Editing a minibinder against a Vagococcus carniphilus post-transcriptional regulator

The starting design is an 88-residue, largely helical minibinder set against a post-transcriptional regulator from Vagococcus carniphilus, or possibly one domain of it. All structures here are models, so every effect on binding is a prediction rather than a measurement.

Target: MTKISRTKRWLLKSVVKDWLNNLASNGYQGVTENDVWEYLCEYRWKKSSPETIALIKEDIEKMTPNEFFDYQQMKAMMTNDCQNIDDLM

Starting binder: MKKLPEAVIAILTKKGFSKKDIKKLLRKFKEKEGGKPINRGSALPLPPAFRLLYFAIDMEAKKQGIAKDFYSSEEMNKIIDAILKELN

Co-folded model of the target and the binder:
């Protein structure tokens, strides 16, 4: 998991919000900023993030909805193996 | 859509859910979400079992080239009913 400094996350907050607003305008509601940061830090940038704010911004802006949702699908398929189904509804 | 229902059931069975549990999940999903359209975004805040069901359907539909970006309630209910029929 890649650690992104608090300062960088603060500076990039508007970029993530803009990405989410575009996603919502295309009808994909329900996604939070935390969902995006989880994807970035735990998957997309698992080994390392781009080195500068400008490169990080560019990477977020080129991130497609399909890449993000493929991660969400993978995460959903990996959970719930040992659970009572009543607790999961 | 016979291939799709069988594939979804196989995924859920592999997760350790019994036939009884799968029927319960499908009926409950239809009860709680069957009056609403659904897509990959609106599925995320759903309970874990509902998310699993939706993404299992989406993944298999993509493999078969019949996935939609958005499902009306009628379209999704048709898929749910087909899966229930396969279990019977």

Binder helix 2, nearby F17 and the start of helix 3 gather around the target's hydrophobic tail of I85, L88 and M89. Further along, helix 3 lies against target Q73, A76 and M77. The loop leading into helix 3 runs past target G27 to G30, and its R40 forms a salt bridge with target D70. All edits are to the binder.

Round 1. G41L/D69F changes two loop residues: G41 grazes target Y28 to V31 and F69, while D69 just brushes target Y28. Predicted binding is much weaker than for the start. No reliable pose emerges, perhaps because leucine crowds the space over the glycine, though the two edits cannot be separated.

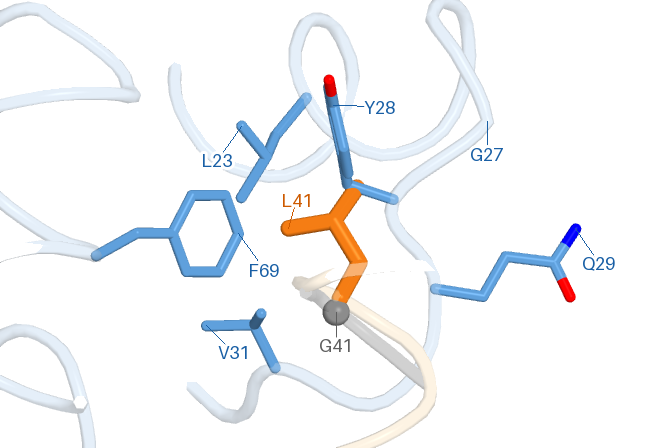
G41L overlaid on the earlier pose near target Y28, V31 and F69, with the old side chain gray, the new one orange and target residues blue. The close-ups each come from a single predicted structure, whose polar contacts are dashed; the text follows the consensus of the predictions, so the two can differ.

Round 2. G41L/L44I pairs the same glycine edit with one at loop residue L44, which rests on target F68 and Q72. This greatly underperforms the start in silico. The binder again has no dependable placement, which casts suspicion on the shared G41L without clearing L44I.

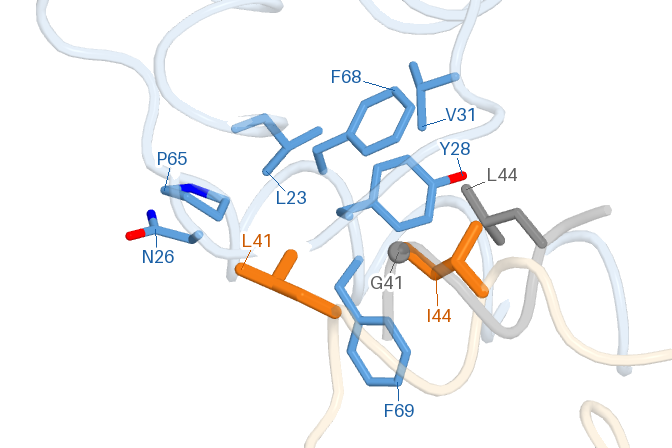
G41L/L44I beside target Y28, V31, F68 and F69.

Round 3. K24Y/F55K replaces a helix 2 lysine that pairs with target D86 and touches M89, and a helix 3 ring lying on target Q73 and A76. The pair is predicted to weaken binding sharply. The pose becomes uncertain; losing a salt bridge and putting charge into a packed site could both contribute.

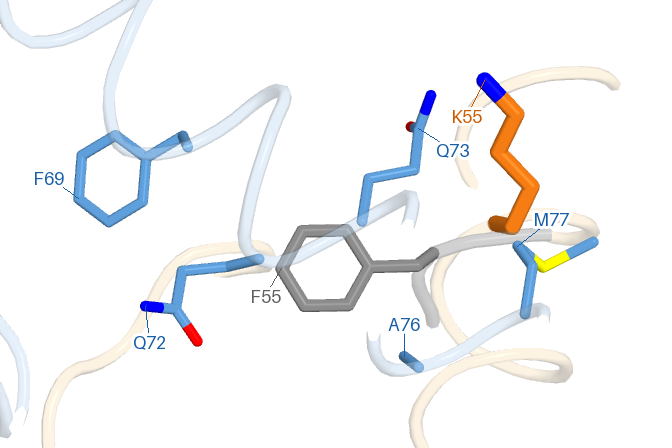
F55K overlaid on the earlier pose, near target Q73 and A76.

Round 4. F55L/A56L edits that same ring and its helix 3 neighbor A56, which only skims target M77. Predicted binding is far weaker, and the start remains the running best. With no trustworthy pose, either the lost ring or the added bulk at 56 may be responsible.

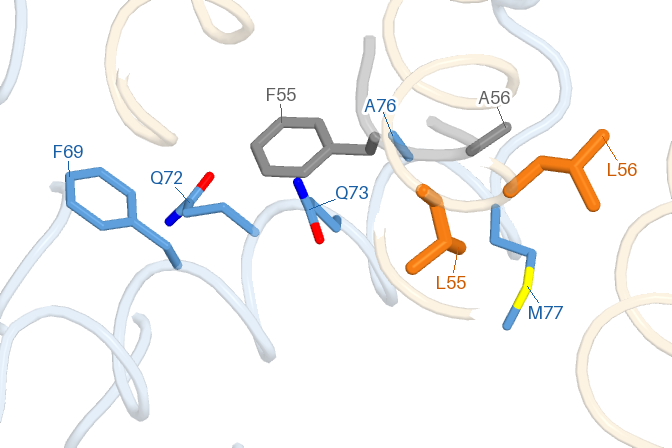
F55L/A56L facing target Q73, A76 and M77.

Round 5. M59Y changes a helix 3 methionine that leans on target Q73 and M77. It is predicted to strengthen binding and becomes the running best. Tyrosine keeps both partners, while binder D58 gains a hydrogen bond to target Q73 and binder L44 reaches target F69. A rigid ring probably covers this patch better than a flexible chain.

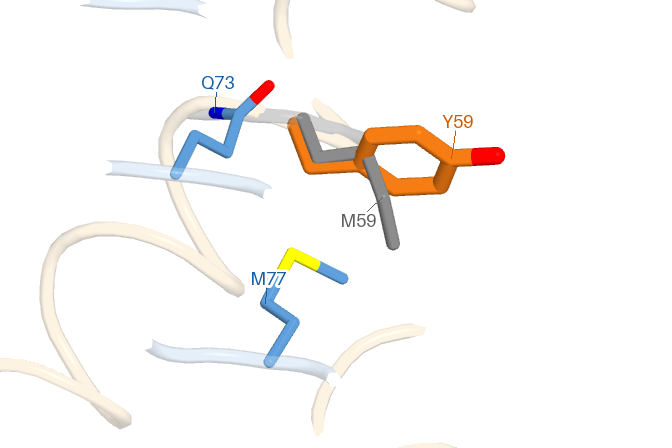
M59Y against target Q73 and M77.

Round 6. L44V shortens the loop leucine, which now touches target V31, F68, F69 and Q72. Predicted binding is essentially unchanged, and the edit is set aside. Valine loses F68 but keeps the rest, so a smaller hydrophobic group seems sufficient. Helix 2 also rearranges its contacts with target M89.

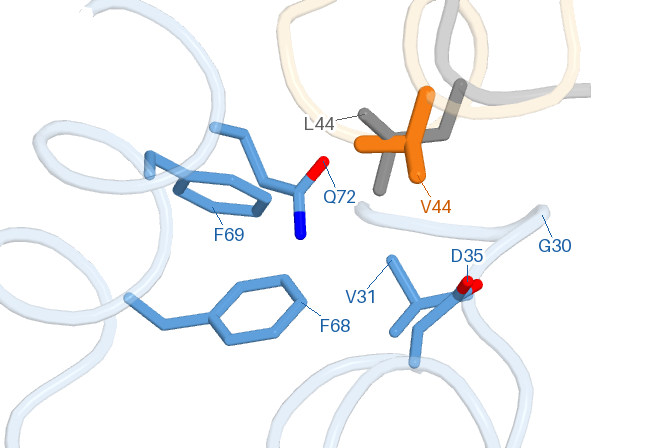
L44V among target V31, F68, F69 and Q72.

Round 7. F50Y adds a hydroxyl to the helix 3 ring that sits on target M89. It performs about like the running best in silico and is not kept. Tyrosine still meets M89, suggesting that the ring supplies the contact and the hydroxyl adds little.

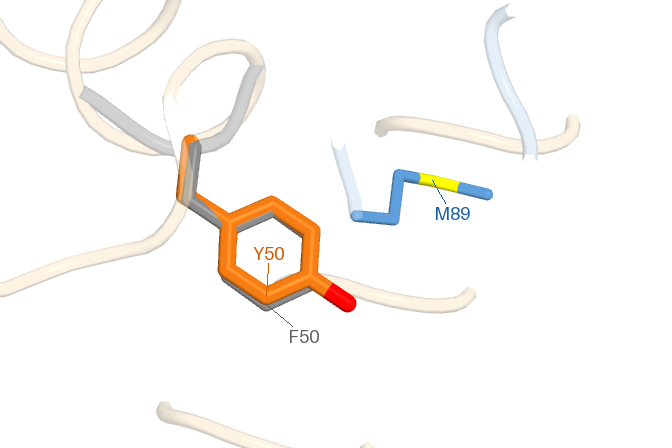
F50Y beside target M89.

Round 8. E33Y/Y59K changes helix 2 residue E33, which has no lasting target contact, and the tyrosine on target Q73 and M77. Predicted binding is weaker. Y33 makes no steady contact either, and K59 keeps Q73 but loses M77. Poorer hydrophobic coverage is the likely cause, although E33Y may contribute.

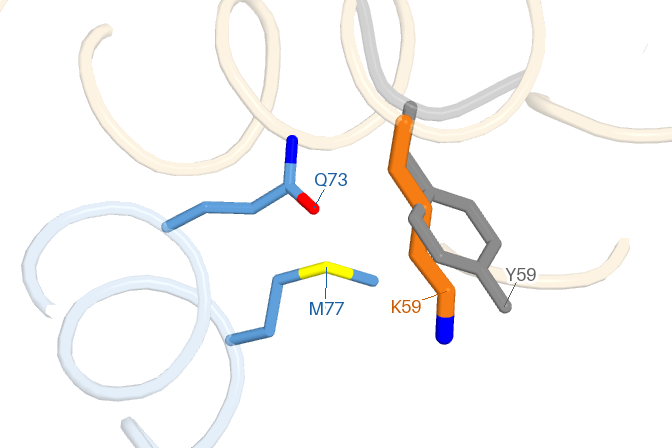
Y59K near target Q73 and M77.

Round 9. Y59F removes the hydroxyl from the ring covering target Q73 and M77. Predicted binding holds level, so Y59 stays. Phenylalanine retains both contacts, supporting the idea that the aromatic ring is what counts.

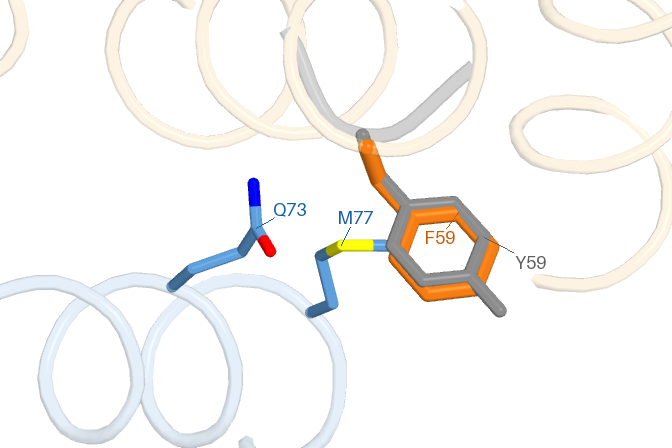
Y59F against target Q73 and M77.

Round 10. F55L, now alone, replaces the ring on target Q73 and A76, at a residue whose backbone also hydrogen-bonds to Q73. It is predicted to weaken binding severely. No convincing pose remains. Hydrophobicity alone appears insufficient here, and losing the broad ring could also account for rounds 3 and 4.

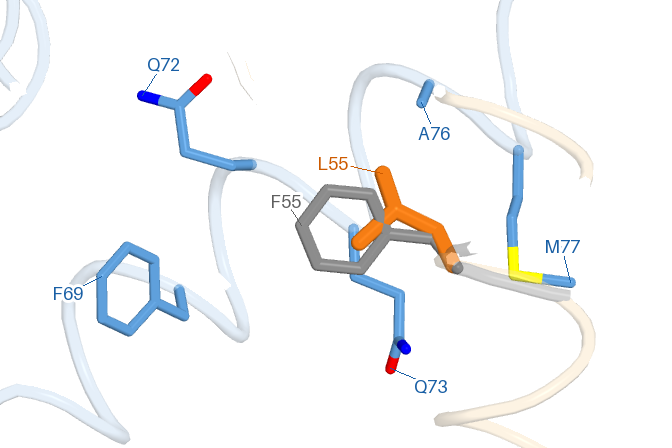
F55L near target Q72, Q73 and A76.

Round 11. K30L/L44V combines a helix 2 edit, at a lysine without steady target contact, with shortening the leucine on target V31, F68, F69 and Q72. The pair outperforms the running best in silico, and both edits carry forward. V44 touches target V31 and Q72, binder F55 gains target Q72, and L30 stays off the interface. Since L44V alone was neutral, K30L or the combination seems responsible, but the contacts do not show how.

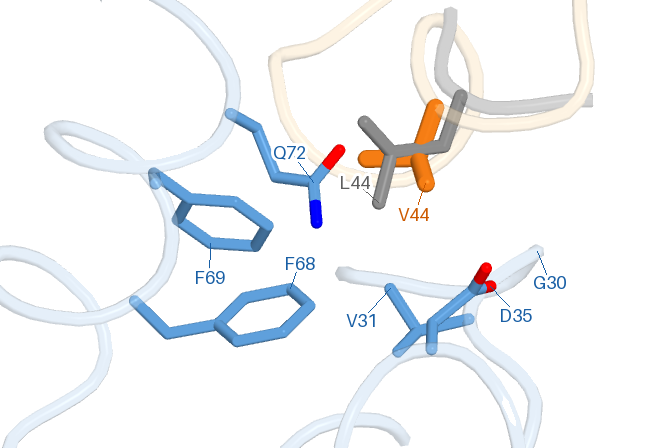
L44V with target V31, F68, F69 and Q72.

Round 12. R51K/Q64R/E75A changes R51 in helix 3, which barely reaches target A76, plus Q64 in helix 3 and E75 in helix 4, neither in steady contact. Predicted binding is much weaker. There is no credible pose, and the earlier contacts offer no explanation.

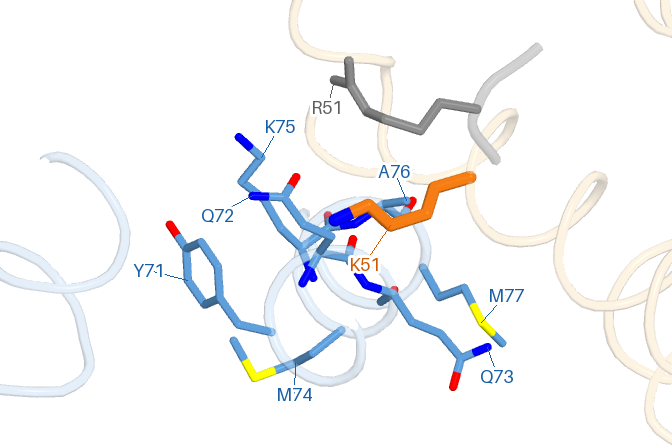
R51K overlaid on the earlier pose, near target Q72, K75 and A76.

Round 13. F50Y/R51K/A67I edits the ring on target M89, the arginine grazing target A76, and a loop alanine with no stable contact. The set is predicted to strengthen binding and becomes the running best. Y50 keeps M89, and I67 makes no lasting contact. K51 packs against target Q72 and A76 and hydrogen-bonds to Q72, while binder R40 and D69 engage target Y28. These contacts plausibly help, but no edit can take sole credit. R51K is evidently tolerable in this setting, so it is unlikely to explain round 12 alone.

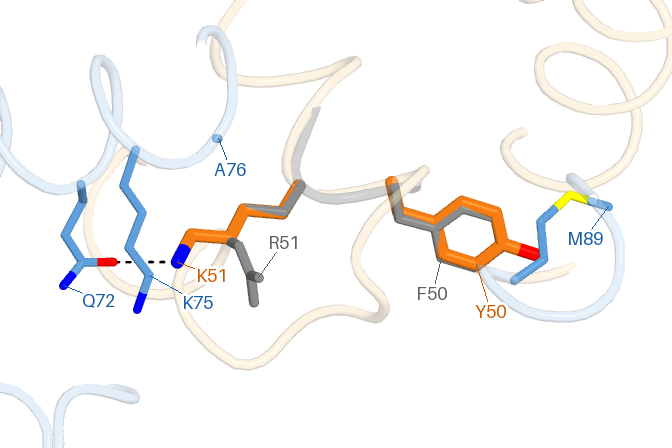
F50Y/R51K with target Q72, A76 and M89.

Round 14. G41N puts a polar side chain on the glycine skimming target Y28 to V31 and F69. It underperforms the running best in silico by a wide margin. As with leucine, no reliable pose forms, and this time the position is isolated. The loop probably needs glycine's small size or unusual backbone freedom.

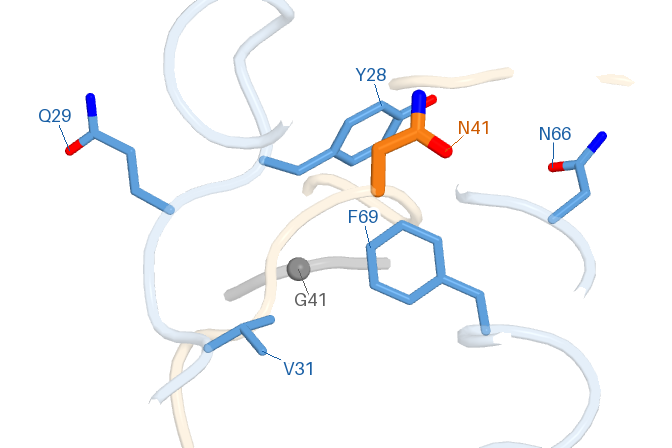
G41N overlaid on the earlier pose, near target Y28, Q29, V31 and F69.

Round 15. K24L/F70Y changes the lysine on target D86 and M89 and a loop phenylalanine resting on target G27 and Y28. Predicted binding is weaker. L24 keeps M89 but cannot form the salt bridge, and Y70 has no steady target contact. Either loss could explain the decline.

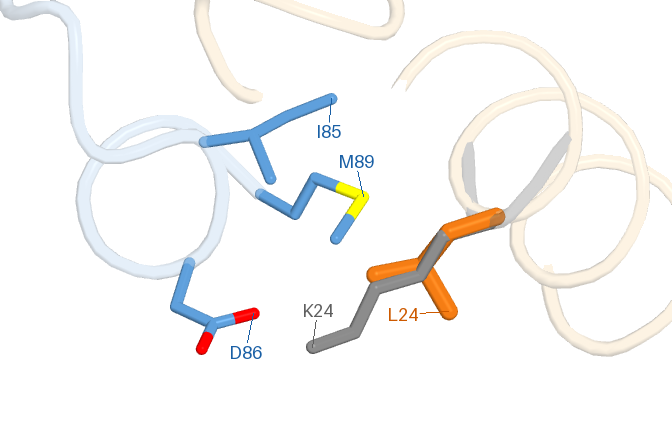
K24L beside target I85, D86 and M89.

Round 16. P45F replaces the loop proline lying on target G30. The edit is predicted to weaken binding greatly. F45 reaches target V31 and D35 as well as G30, but binder S42 loses its backbone hydrogen bond to target Q29. Binder V44 also leaves target V31, and binder R40 leaves target Y28. The larger, less constrained residue seems to unseat the loop.

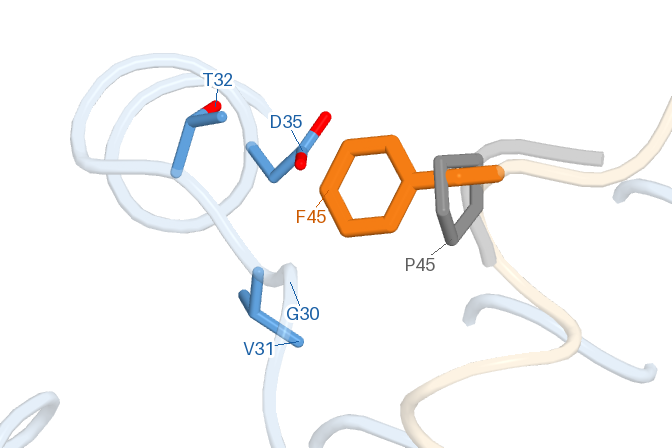
P45F near target G30, V31 and D35.

Round 17. S42T adds a methyl group to the loop serine whose backbone bonds to that of target Q29. Predicted binding is about the same, and S42 stays. The bond persists, as expected for a contact that does not use the side chain.

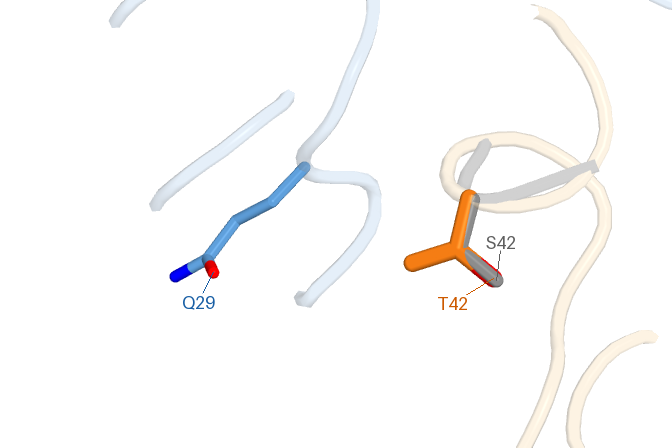
S42T beside target Q29.

Round 18. K15H changes a helix 1 lysine that hydrogen-bonds to the backbone of target T79. It roughly matches the running best in silico and is not adopted. Histidine instead packs on target M77 and bonds to its backbone. This may offset the loss of the T79 bond, the bond from binder K51 to target Q72, and binder R40's contact with target Y28.

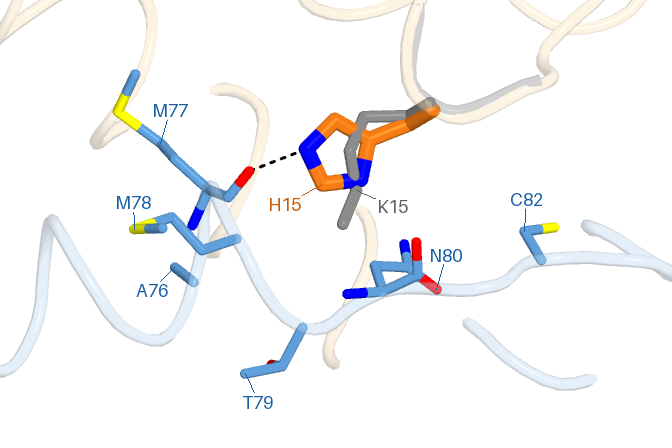
K15H near target M77 and T79.

The overall best is the round 13 design, carrying K30L/L44V/F50Y/R51K/Y59/I67 in place of the original residues, with Y59 from M59Y and I67 from A67I. Its modeled interface is confident, and its predicted binding is much stronger than the start's.

Final binder: MKKLPEAVIAILTKKGFSKKDIKKLLRKFLEKEGGKPINRGSAVPLPPAYKLLYFAIDYEAKKQGIIKDFYSSEEMNKIIDAILKELN

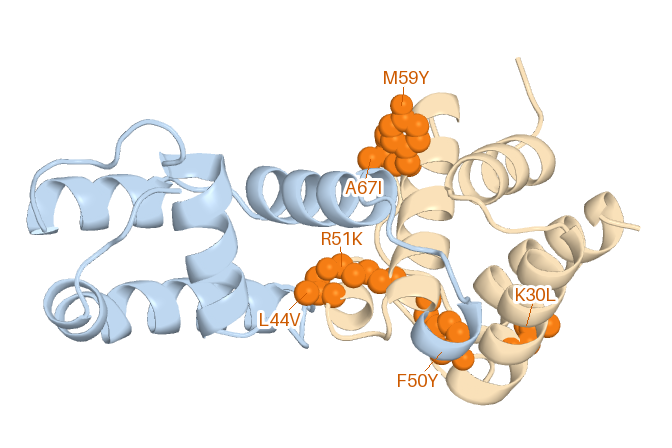
The final complex, with the target pale blue, the binder pale orange and side chains changed from the start as orange spheres.

Against target Q72, Q73, A76 and M77, the predictions favor aromatic packing from helix 3: phenylalanine at binder 55 and tyrosine or phenylalanine at 59. Binder K51 and D58 add hydrogen bonds to the glutamines. Along target G27 to V31, they favor a compact binder loop with G41, P45, serine or threonine at 42, and valine or leucine at 44, with R40 pairing with target D70.

The target's hydrophobic tail is covered by binder F17, L25, P47 to A49 and either ring at 50. Binder K24, opposite target D86, and binder F70, on target Y28, look worth keeping, though neither was edited alone. The clearest things to avoid in these models are a side chain at 41, leucine at 55 and a bulky ring at 45, even when it touches more of the target.